The target is a LysR family transcriptional regulator from Streptococcus parasuis, possibly just one domain of the protein. The binder is an antibody Fv, with residues numbered sequentially along each chain rather than by an antibody scheme.

Target sequence: MLQLQQLEQLIAFADQGTLSKAAEVLLISQPSLTRNMQSLEDDLGVQLFQRSKNKLILTETGKYTVQQARNGNLATHSRQSDKDKVHCSKRLGRL

Starting heavy and light chains: VH: EVQLVESGGGLVQPGGSLRLSCAASGFDFDDYGMNWVRQAPGKGLEWVGFIRTKALDYTTEYSTSVKGRFTISRDNSKNTLYLQMNSLRAEDTAVYYCARNDGKHGKMFWGQGTLVTVSS VL: DIQMTQSPSSLSASVGDRVTITCRASSSVFELHWYQQKPGKAPKLLIYDISKLESGVPSRFSGSGSGTDYTLTISSLQPEDFATYYCQQVSLRLITFGQGTKLEIK

Backbone model:
């Protein structure tokens, strides 16, 4: 089951642009934020982040996941059956 | 060497106001979020609140016990953290510490504290 | 609000003893830190992020736990370890300390 707090951390990264700023907003350490975001990727079975010129940015899946998290579409969604990754949740968000 | 020196503590009557200061030296004050933590005599530690850096517009967080009565601010040009305390109560009697928050390592550095006594 | 409950509230022990102090959260936490405080002094960080030892802290100190249950262990108590110990949790935008455990010489 996805935890609301993991999604809140992802949203904070999207809002702030860096792990350092997001960690400060949330009052947690940057290593803790990094660990929690890696755990979120593992839980969803997808890659939410990528490196671009020494900068961490969201993937297209990451951007979509943020959009769905802001709308509450993922808050209590569990990983079930063939859902070891962020599944077509983006598309299924209309279902 | 990193130093945090609190000042401004003293005796104040219930309902009164007091402003604490924390002078920072030995590090780049602008780069760090800052905490206030208090400890009533013979009691445990209680987090009071936090203020973020200029990059995050100095936004603040407060414990529920002080929200609405206490205000944290900072003046980076003076390397000084402030705690404005209003509507003071007897249960606010404590040693007040400022603490630097190091987000890279999850590590806090504490000052030596200043005593506030709220009593008739 | 997350409540942090330490057990025991106080403990008497002898030099050389193995000592365990527990901290229970009312819900899962993101970070947990342990501090030592001696009378008249500011708190000192011992363990950060559950199990990571602060620089200069003796290896007889260790931390463990997950979810809501966390433990500070001193493997062989030394005279300088008699103090009060606090756990600290971080949840998003909120910090809470345990009420403390006073460790006294027997």
């Amino acid at each position: 089951m996805l935890q609301l707090q993991q999604l809140e951390q992802l949203i904070a990264f999207a809002d702030q642009g860096t792990l350092s700023k997001a960690a400060e907003v949330l009052l947690i350490s940057q290593p803790s934020l990094t660990r929690n975001m890696q755990s979120l990727e593992d839980d969803l079975g997808v890659q939410l982040f990528q490196r671009s010129k020494n900068k961490l940015i969201l993937t297209e899946t990451g951007k979509y996941t943020v959009q769905q998290a802001r709308n509450g579409n993922l808050a209590t969604h569990s990983r079930q059956s063939d859902k070891d990754k962020v599944h077509c949740s983006k598309r299924l968000g209309r279902l | 060497e990193v130093q945090l020196v609190e000042s401004g503590g003293g005796l104040v009557q219930p309902g009164g106001s007091l402003r604490l200061s924390c002078a920072a030296s030995g590090f780049d004050f602008d780069d760090y979020g800052m905490n206030w933590v208090r400890q009533a005599p013979g009691k445990g530690l209680e987090w009071v609140g936090f203020i973020r850096t200029k990059a995050l517009d100095y936004t603040t967080e407060y414990s529920t016990s002080v929200k609405g009565r206490f205000t944290i601010s900072r003046d980076n040009s003076k390397n000084t953290l402030y705690l404005q305390m209003n509507s003071l109560r007897a249960e606010d009697t404590a040693v007040y510490y400022c603490a630097r928050n190091d987000g890279k390592h999850g590590k806090m550095f504490w000052g030596q504290g200043t005593l506030v006594t709220v009593s008739s | 609000d997350i409540q942090m409950t330490q057990s025991p509230s106080s403990l008497s022990a002898s030099v050389g003893d193995r000592v365990t102090i527990t901290c229970r959260a009312s819900s899962s936490v993101f970070e947990l830190h342990w501090y030592q405080q001696k009378p008249g002094k500011a708190p000192k960080l011992l363990i950060y992020d559950i199990s990571k030892l602060e620089s200069g802290v003796p290896s007889r100190f260790s931390g463990s736990g997950s979810g809501t249950d966390y433990t500070l262990t001193i493997s062989s108590l030394q005279p300088e370890d008699f103090a009060t110990y606090y756990c600290q949790q971080v949840s998003l935008r909120l910090i809470t300390f345990g009420q403390g455990t006073k460790l006294e010489i027997k």

The site spans helical target residues, including Q5, E8, Q9, E24, V25, L26, S32 and R35, and the loop formed by L27, I28 and S29. Every structure and binding effect here is computed, and none is measured. Each candidate is compared with the reference, the best design so far, which is initially the starting antibody.

## Candidate 1

Heavy-chain L56 in CDR-H2 rests against target E24 and V25, and light-chain F30 in CDR-L1 against target Q5, Q9 and I28. How does L56->Y + F30->W change affinity?

Prediction: It probably lowers it, so the reference stays.

The complex cannot be modelled with confidence, leaving no new contacts to read. Both side chains grow, so crowding is plausible, but neither can be singled out.

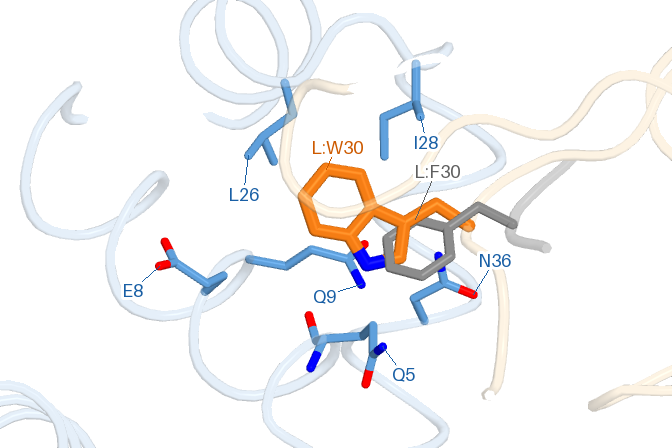
Light-chain F30->W near target Q5, Q9 and I28, with the old side chain gray, the new one orange and target residues blue. Throughout, dashed lines are the polar contacts of just the one model drawn; the text goes by what most predictions agree on, which may be fewer bonds.

## Candidate 2

Heavy-chain T53 in CDR-H2 hydrogen-bonds to target E24 and packs against it. Light-chain R93 in CDR-L3 forms a salt bridge with target E8 and holds target L26 through packing and a backbone hydrogen bond. Briefly, what does T53->S + R93->T do to binding?

Prediction: It greatly impairs it, and both mutations are dropped.

No reliable binding arrangement emerges. Serine lacks threonine's methyl group, while threonine lacks arginine's reach and charge, and either loss could matter.

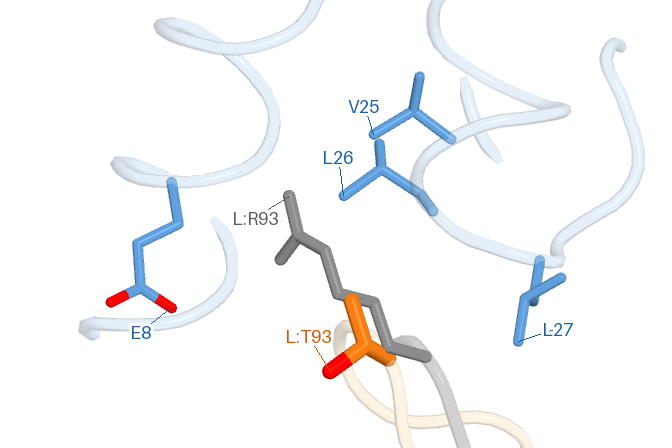
Light-chain R93->T beside target E8, V25, L26 and L27.

## Candidate 3

Heavy-chain G103 in CDR-H3 makes a backbone hydrogen bond with target Q30, and light-chain S91 in CDR-L3 only grazes target L26. What is the binding verdict on G103->Q + S91->D?

Prediction: Favorable, with much stronger binding. This becomes the reference.

Q103 keeps the backbone bond and adds packing against target E24, while D91 hydrogen-bonds to target Q5. Nearby, light-chain V90 gains contact with target L27, and light-chain E31 stops packing on target S32. Two underused side-chain positions now engage the target, which likely explains the gain, though their shares cannot be separated here.

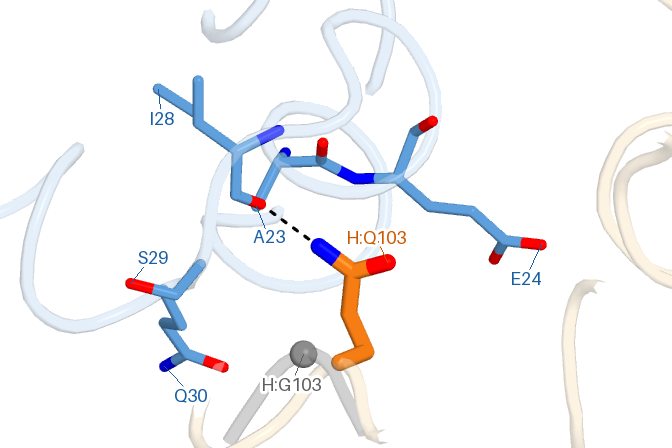
Heavy-chain G103->Q with target A23, E24 and Q30.

## Candidate 4

Heavy-chain K104 in CDR-H3 just brushes target P31, whereas light-chain L92 in CDR-L3 nestles among target Q5, E8, Q9, L26 and I28. Would K104->E + L92->M bind more weakly than the reference, or more strongly?

Prediction: More weakly, most likely. The reference is unchanged.

E104 remains marginal, near target S29 and P31, and M92 keeps every partner except I28. Flexible methionine may fit less snugly than branched leucine, but the charge reversal at 104 could also contribute.

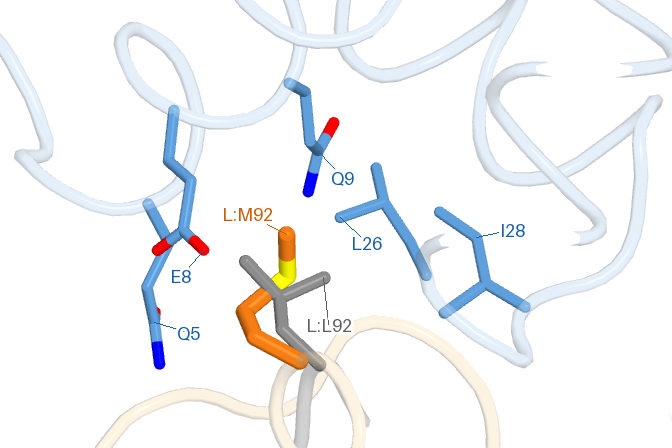
Light-chain L92->M among target Q5, E8, Q9, L26 and I28.

## Candidate 5

Heavy-chain R52 in CDR-H2 lies against target E24 and V25 and hydrogen-bonds to their backbone. After R52->V, does binding go down?

Prediction: Yes, it goes down sharply, and R52 is kept.

The antibody can no longer be placed confidently. Arginine is well suited to donating hydrogen bonds to exposed backbone carbonyls where a helix ends. Short, nonpolar valine cannot do this, so the mutation probably removes an anchor.

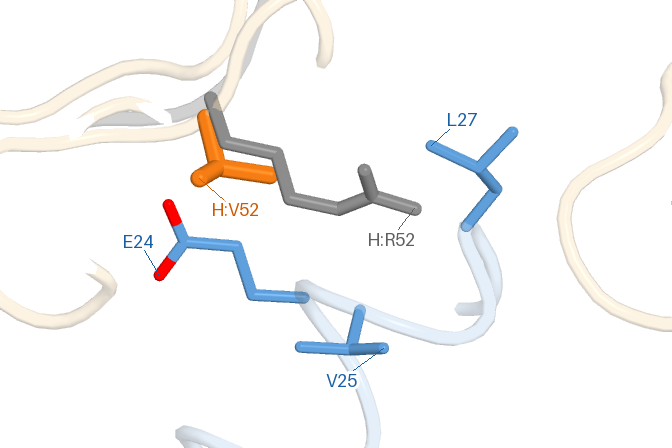
Heavy-chain R52->V next to target E24, V25 and L27.

## Candidate 6

Light-chain L92 touches target Q5, E8, Q9, L26 and I28. Does L92->R show enhanced affinity over the reference?

Prediction: No, affinity is diminished, and leucine stays.

R92 packs only on E8, with no salt bridge despite their opposite charges. Its neighbor R93 loses the backbone bond to target L26. New contacts from light-chain E31 to target S32 and light-chain I95 to target L27 do not compensate. A long, charged side chain seems a poor match for this partly nonpolar patch.

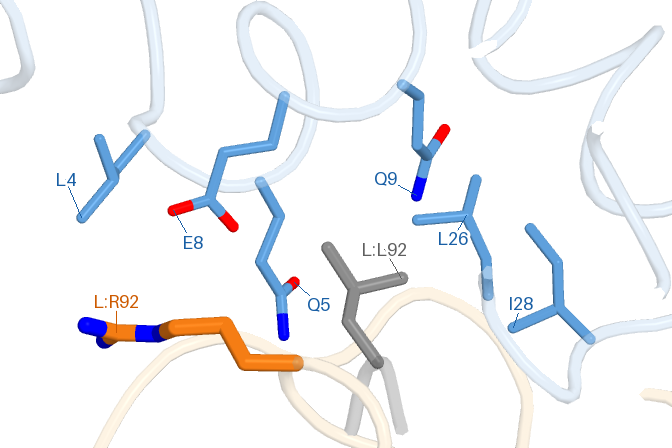
Light-chain L92->R with target Q5, E8, Q9, L26 and I28.

## Candidate 7

In CDR-H2, heavy-chain F50 packs against target L27, and heavy-chain R52 grips the backbone of target E24 and V25. How does F50->M + R52->I change affinity?

Prediction: It probably lowers it greatly, and neither mutation is kept.

There is no trustworthy model of the complex. Like valine, isoleucine has no side-chain hydrogen-bond donor, which may be explanation enough. The effect of replacing the F50 ring remains unknown.

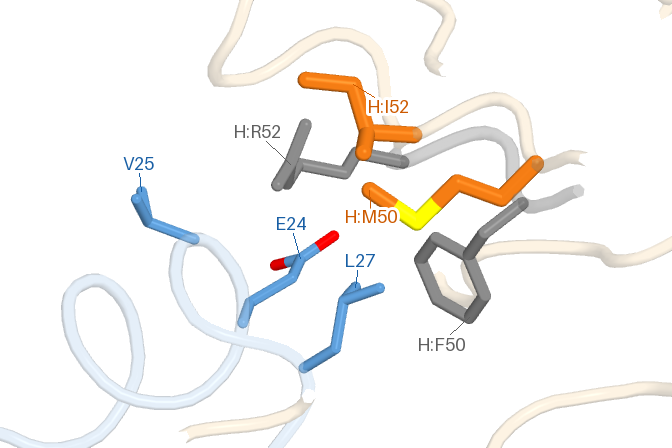
Heavy-chain F50->M + R52->I laid onto the earlier design's pose, near target E24, V25 and L27.

## Candidate 8

Heavy-chain L56 contacts target E24 and V25, while light-chain V90 in CDR-L3 sits against target L27 and I28. In short, what does L56->R + V90->Y mean for binding?

Prediction: It severely impairs it, so the reference holds.

The binding arrangement is too uncertain to yield contacts. Tyrosine may be too bulky beside the target loop, or arginine may sit badly near target K21, which is also positive.

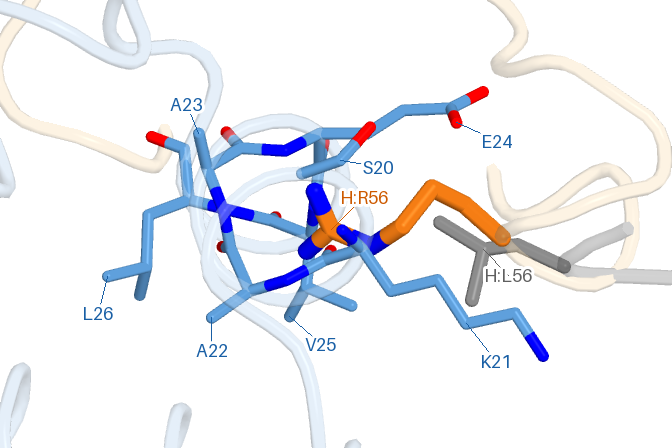
Heavy-chain L56->R laid onto the earlier design's pose, near target K21, E24 and V25.

## Candidate 9

Heavy-chain H105 in CDR-H3 makes only glancing contact with target S29. What is the verdict on H105->T?

Prediction: Favorable, with stronger binding. This is the new reference.

T105 touches S29 just as lightly, so the contacts do not explain the gain. A smaller residue might help the antibody loop settle, but that is conjecture.

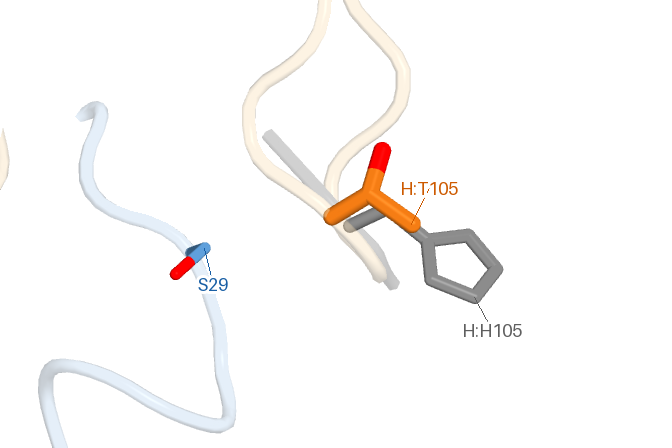
Heavy-chain H105->T beside target S29.

## Candidate 10

Heavy-chain L56 leans on target E24 and V25. Light-chain R93 pairs with target E8 and contacts target L26 through its backbone and by packing. Would L56->V + R93->N bind more weakly or more strongly?

Prediction: More weakly, most likely, and both are set aside.

V56 keeps its partners and adds target K21. N93 still holds L26 and gains target L27, but the salt bridge disappears, and light-chain L92 stops packing on target Q9, L26 and I28. These CDR-L3 losses may account for the result, although valine cannot be cleared.

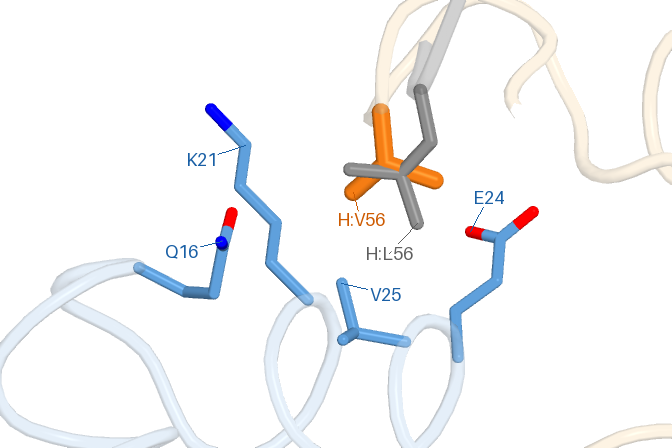
Heavy-chain L56->V with target K21, E24 and V25.

## Candidate 11

Heavy-chain R52 bonds to the backbone of target E24 and V25. In the current reference, heavy-chain Q103 hydrogen-bonds to the backbone of target S20 and Q30 and packs on target A23 and E24. Does binding drop after R52->Q + Q103->K?

Prediction: Yes, it drops steeply. The reference stays.

No dependable placement is found. Glutamine can donate hydrogen bonds but lacks arginine's length and charge, so polarity alone may not suffice at 52. Lysine at 103 could also disturb the fit.

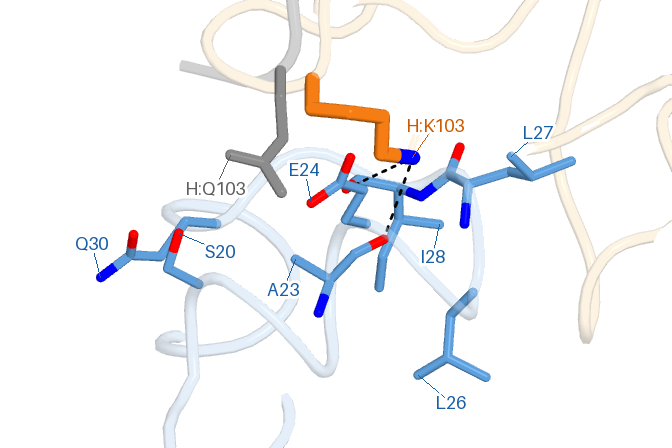
Heavy-chain Q103->K near target S20, A23, E24 and Q30.

## Candidate 12

Light-chain S28 in CDR-L1 skims target Q3 and Q5, and light-chain L92 packs among target Q5, E8, Q9, L26 and I28. Does S28->T + L92->Y enhance affinity?

Prediction: No, it diminishes it, and neither is carried forward.

T28 stays peripheral, while Y92 retains only E8. Light-chain E31 gains target I28 and light-chain R93 gains target V25, without making up the difference. The ring probably cannot fit where leucine does, though the two mutations are not tested apart.

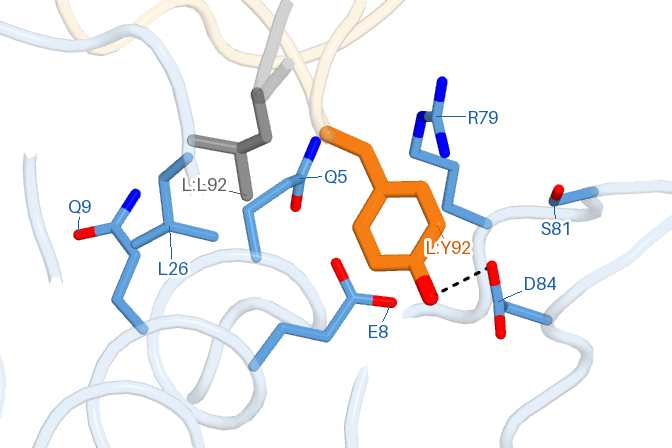
Light-chain L92->Y with target Q5, E8, Q9 and L26.

## Candidate 13

Light-chain F30 now packs on target Q5 and N36, and its backbone hydrogen-bonds to target R35. Light-chain V90 rests on target L27 and I28. How does F30->S + V90->N change affinity?

Prediction: It probably raises it, making this the reference.

S30 keeps the R35 bond and hydrogen-bonds to target Q5, Q9 and N36, while N90 bonds to the backbone of L27. Light-chain D91 gains a bond to Q9, light-chain E31 packs on I28, and heavy-chain W47 packs on L27. Light-chain L92, however, gives up packing on target Q9, L26 and I28. Small polar residues appear to suit these amides and exposed backbone better than nonpolar ones, with the credit belonging to the pair.

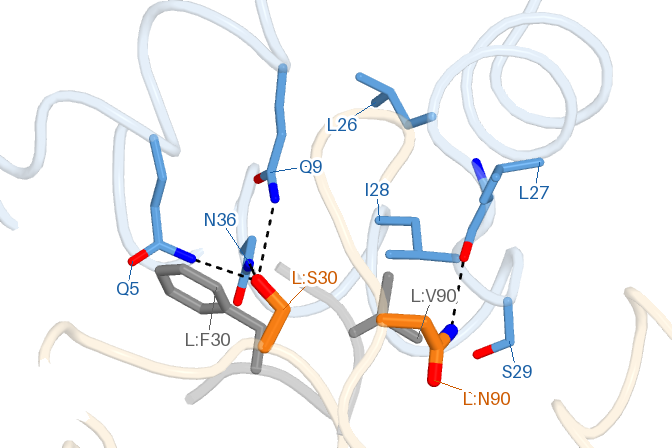
Light-chain F30->S + V90->N with target Q5, Q9, L27, I28 and N36.

## Candidate 14

Light-chain S30 hydrogen-bonds to target Q5, Q9, R35 and N36. Light-chain L92 packs on target Q5 and E8 and shares a backbone bond with target L26. Briefly, what does S30->H + L92->V do to binding?

Prediction: It greatly impairs it, and both are discarded.

H30 keeps R35 and N36 but loses Q5 and Q9. V92 packs on Q5 and L26, losing E8 and the backbone bond. Although light-chain N90 gains target I28, light-chain E31 and D91 lose it, and D91 also loses Q9. Together the mutations seem to unravel the polar network around the target's glutamines.

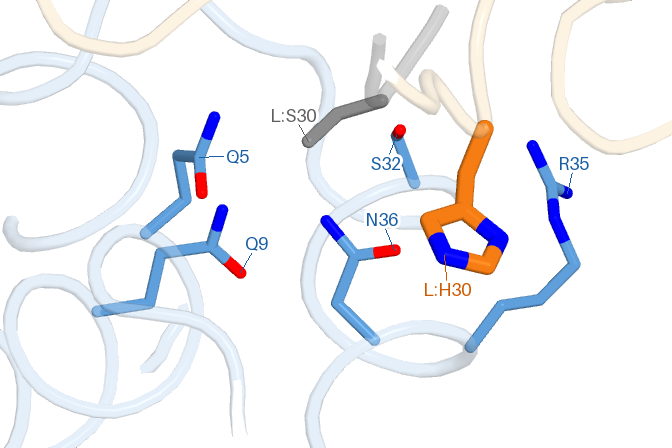
Light-chain S30->H near target Q5, Q9, R35 and N36.

## Candidate 15

Heavy-chain Q103 packs on target A23 and E24 and bonds to the backbone of target S20 and Q30. What is the binding verdict on Q103->G, which restores the starting residue?

Prediction: Unfavorable, with much weaker binding. Glutamine stays.

Glycine retains only the Q30 bond. Other contacts vanish too: heavy-chain L56 with target K21, light-chain D91 with target I28, and light-chain I95 with target L27. This single mutation isolates the glutamine's value, suggesting that its side chain both grips the helix and steadies the wider interface.

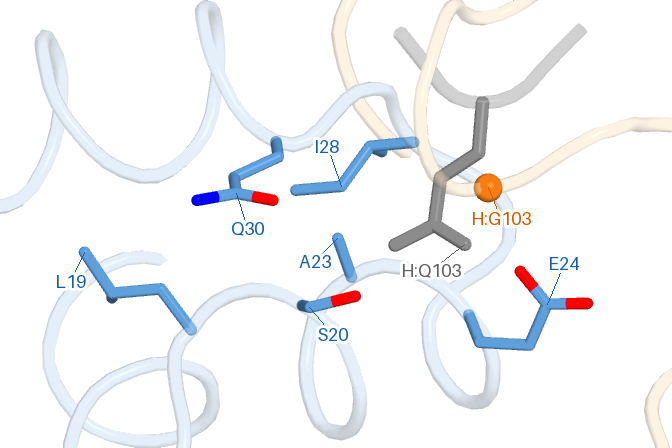
Heavy-chain Q103->G with target S20, A23, E24 and Q30.

## The resulting design

Candidate 13 is the best overall, carrying heavy-chain G103->Q + H105->T and light-chain F30->S + V90->N + S91->D. It has a confidently modelled interface and is predicted to bind much more strongly than the starting antibody.

Final heavy and light chains: VH: EVQLVESGGGLVQPGGSLRLSCAASGFDFDDYGMNWVRQAPGKGLEWVGFIRTKALDYTTEYSTSVKGRFTISRDNSKNTLYLQMNSLRAEDTAVYYCARNDQKTGKMFWGQGTLVTVSS VL: DIQMTQSPSSLSASVGDRVTITCRASSSVSELHWYQQKPGKAPKLLIYDISKLESGVPSRFSGSGSGTDYTLTISSLQPEDFATYYCQQNDLRLITFGQGTKLEIK

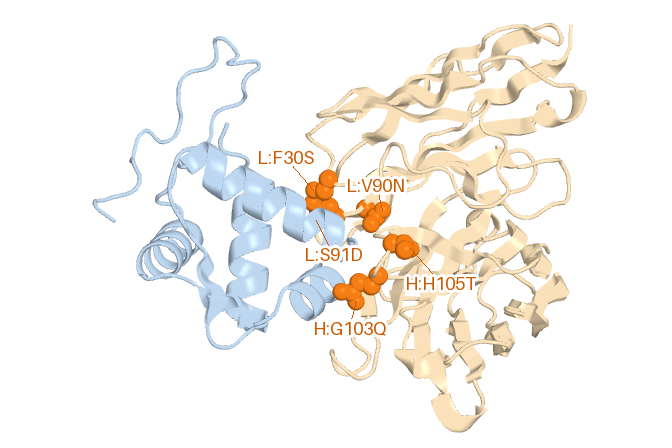
The whole final complex, with the target pale blue, the binder pale orange and side chains that differ from the start as orange spheres.

## What this target wants

On the heavy chain, the predictions favor long hydrogen-bond donors that reach the target's backbone: R52 at E24 and V25, and Q103 at S20. Both have support from single mutations, as does threonine over histidine at 105, for unclear reasons. Heavy-chain T53 and L56 also contact target E24, while heavy-chain W47 and F50 and light-chain I95 give target L27 a nonpolar surface.

On the light chain, they favor compact polar residues, introduced in pairs: S30 and D91 facing the target's amide side chains, and N90 facing the L27 backbone. Light-chain E31 and D49 engage target S29, S32 and R35. Leucine is preferred at 92, and arginine remains at 93, although its salt bridge to target E8 is absent from the final model.

The predictions argue against replacing heavy-chain R52, removing the Q103 side chain or putting arginine at light-chain 92. Bulkier residues at heavy-chain 56 and light-chain 30, 90 and 92 also warrant caution, though that evidence comes from paired mutations.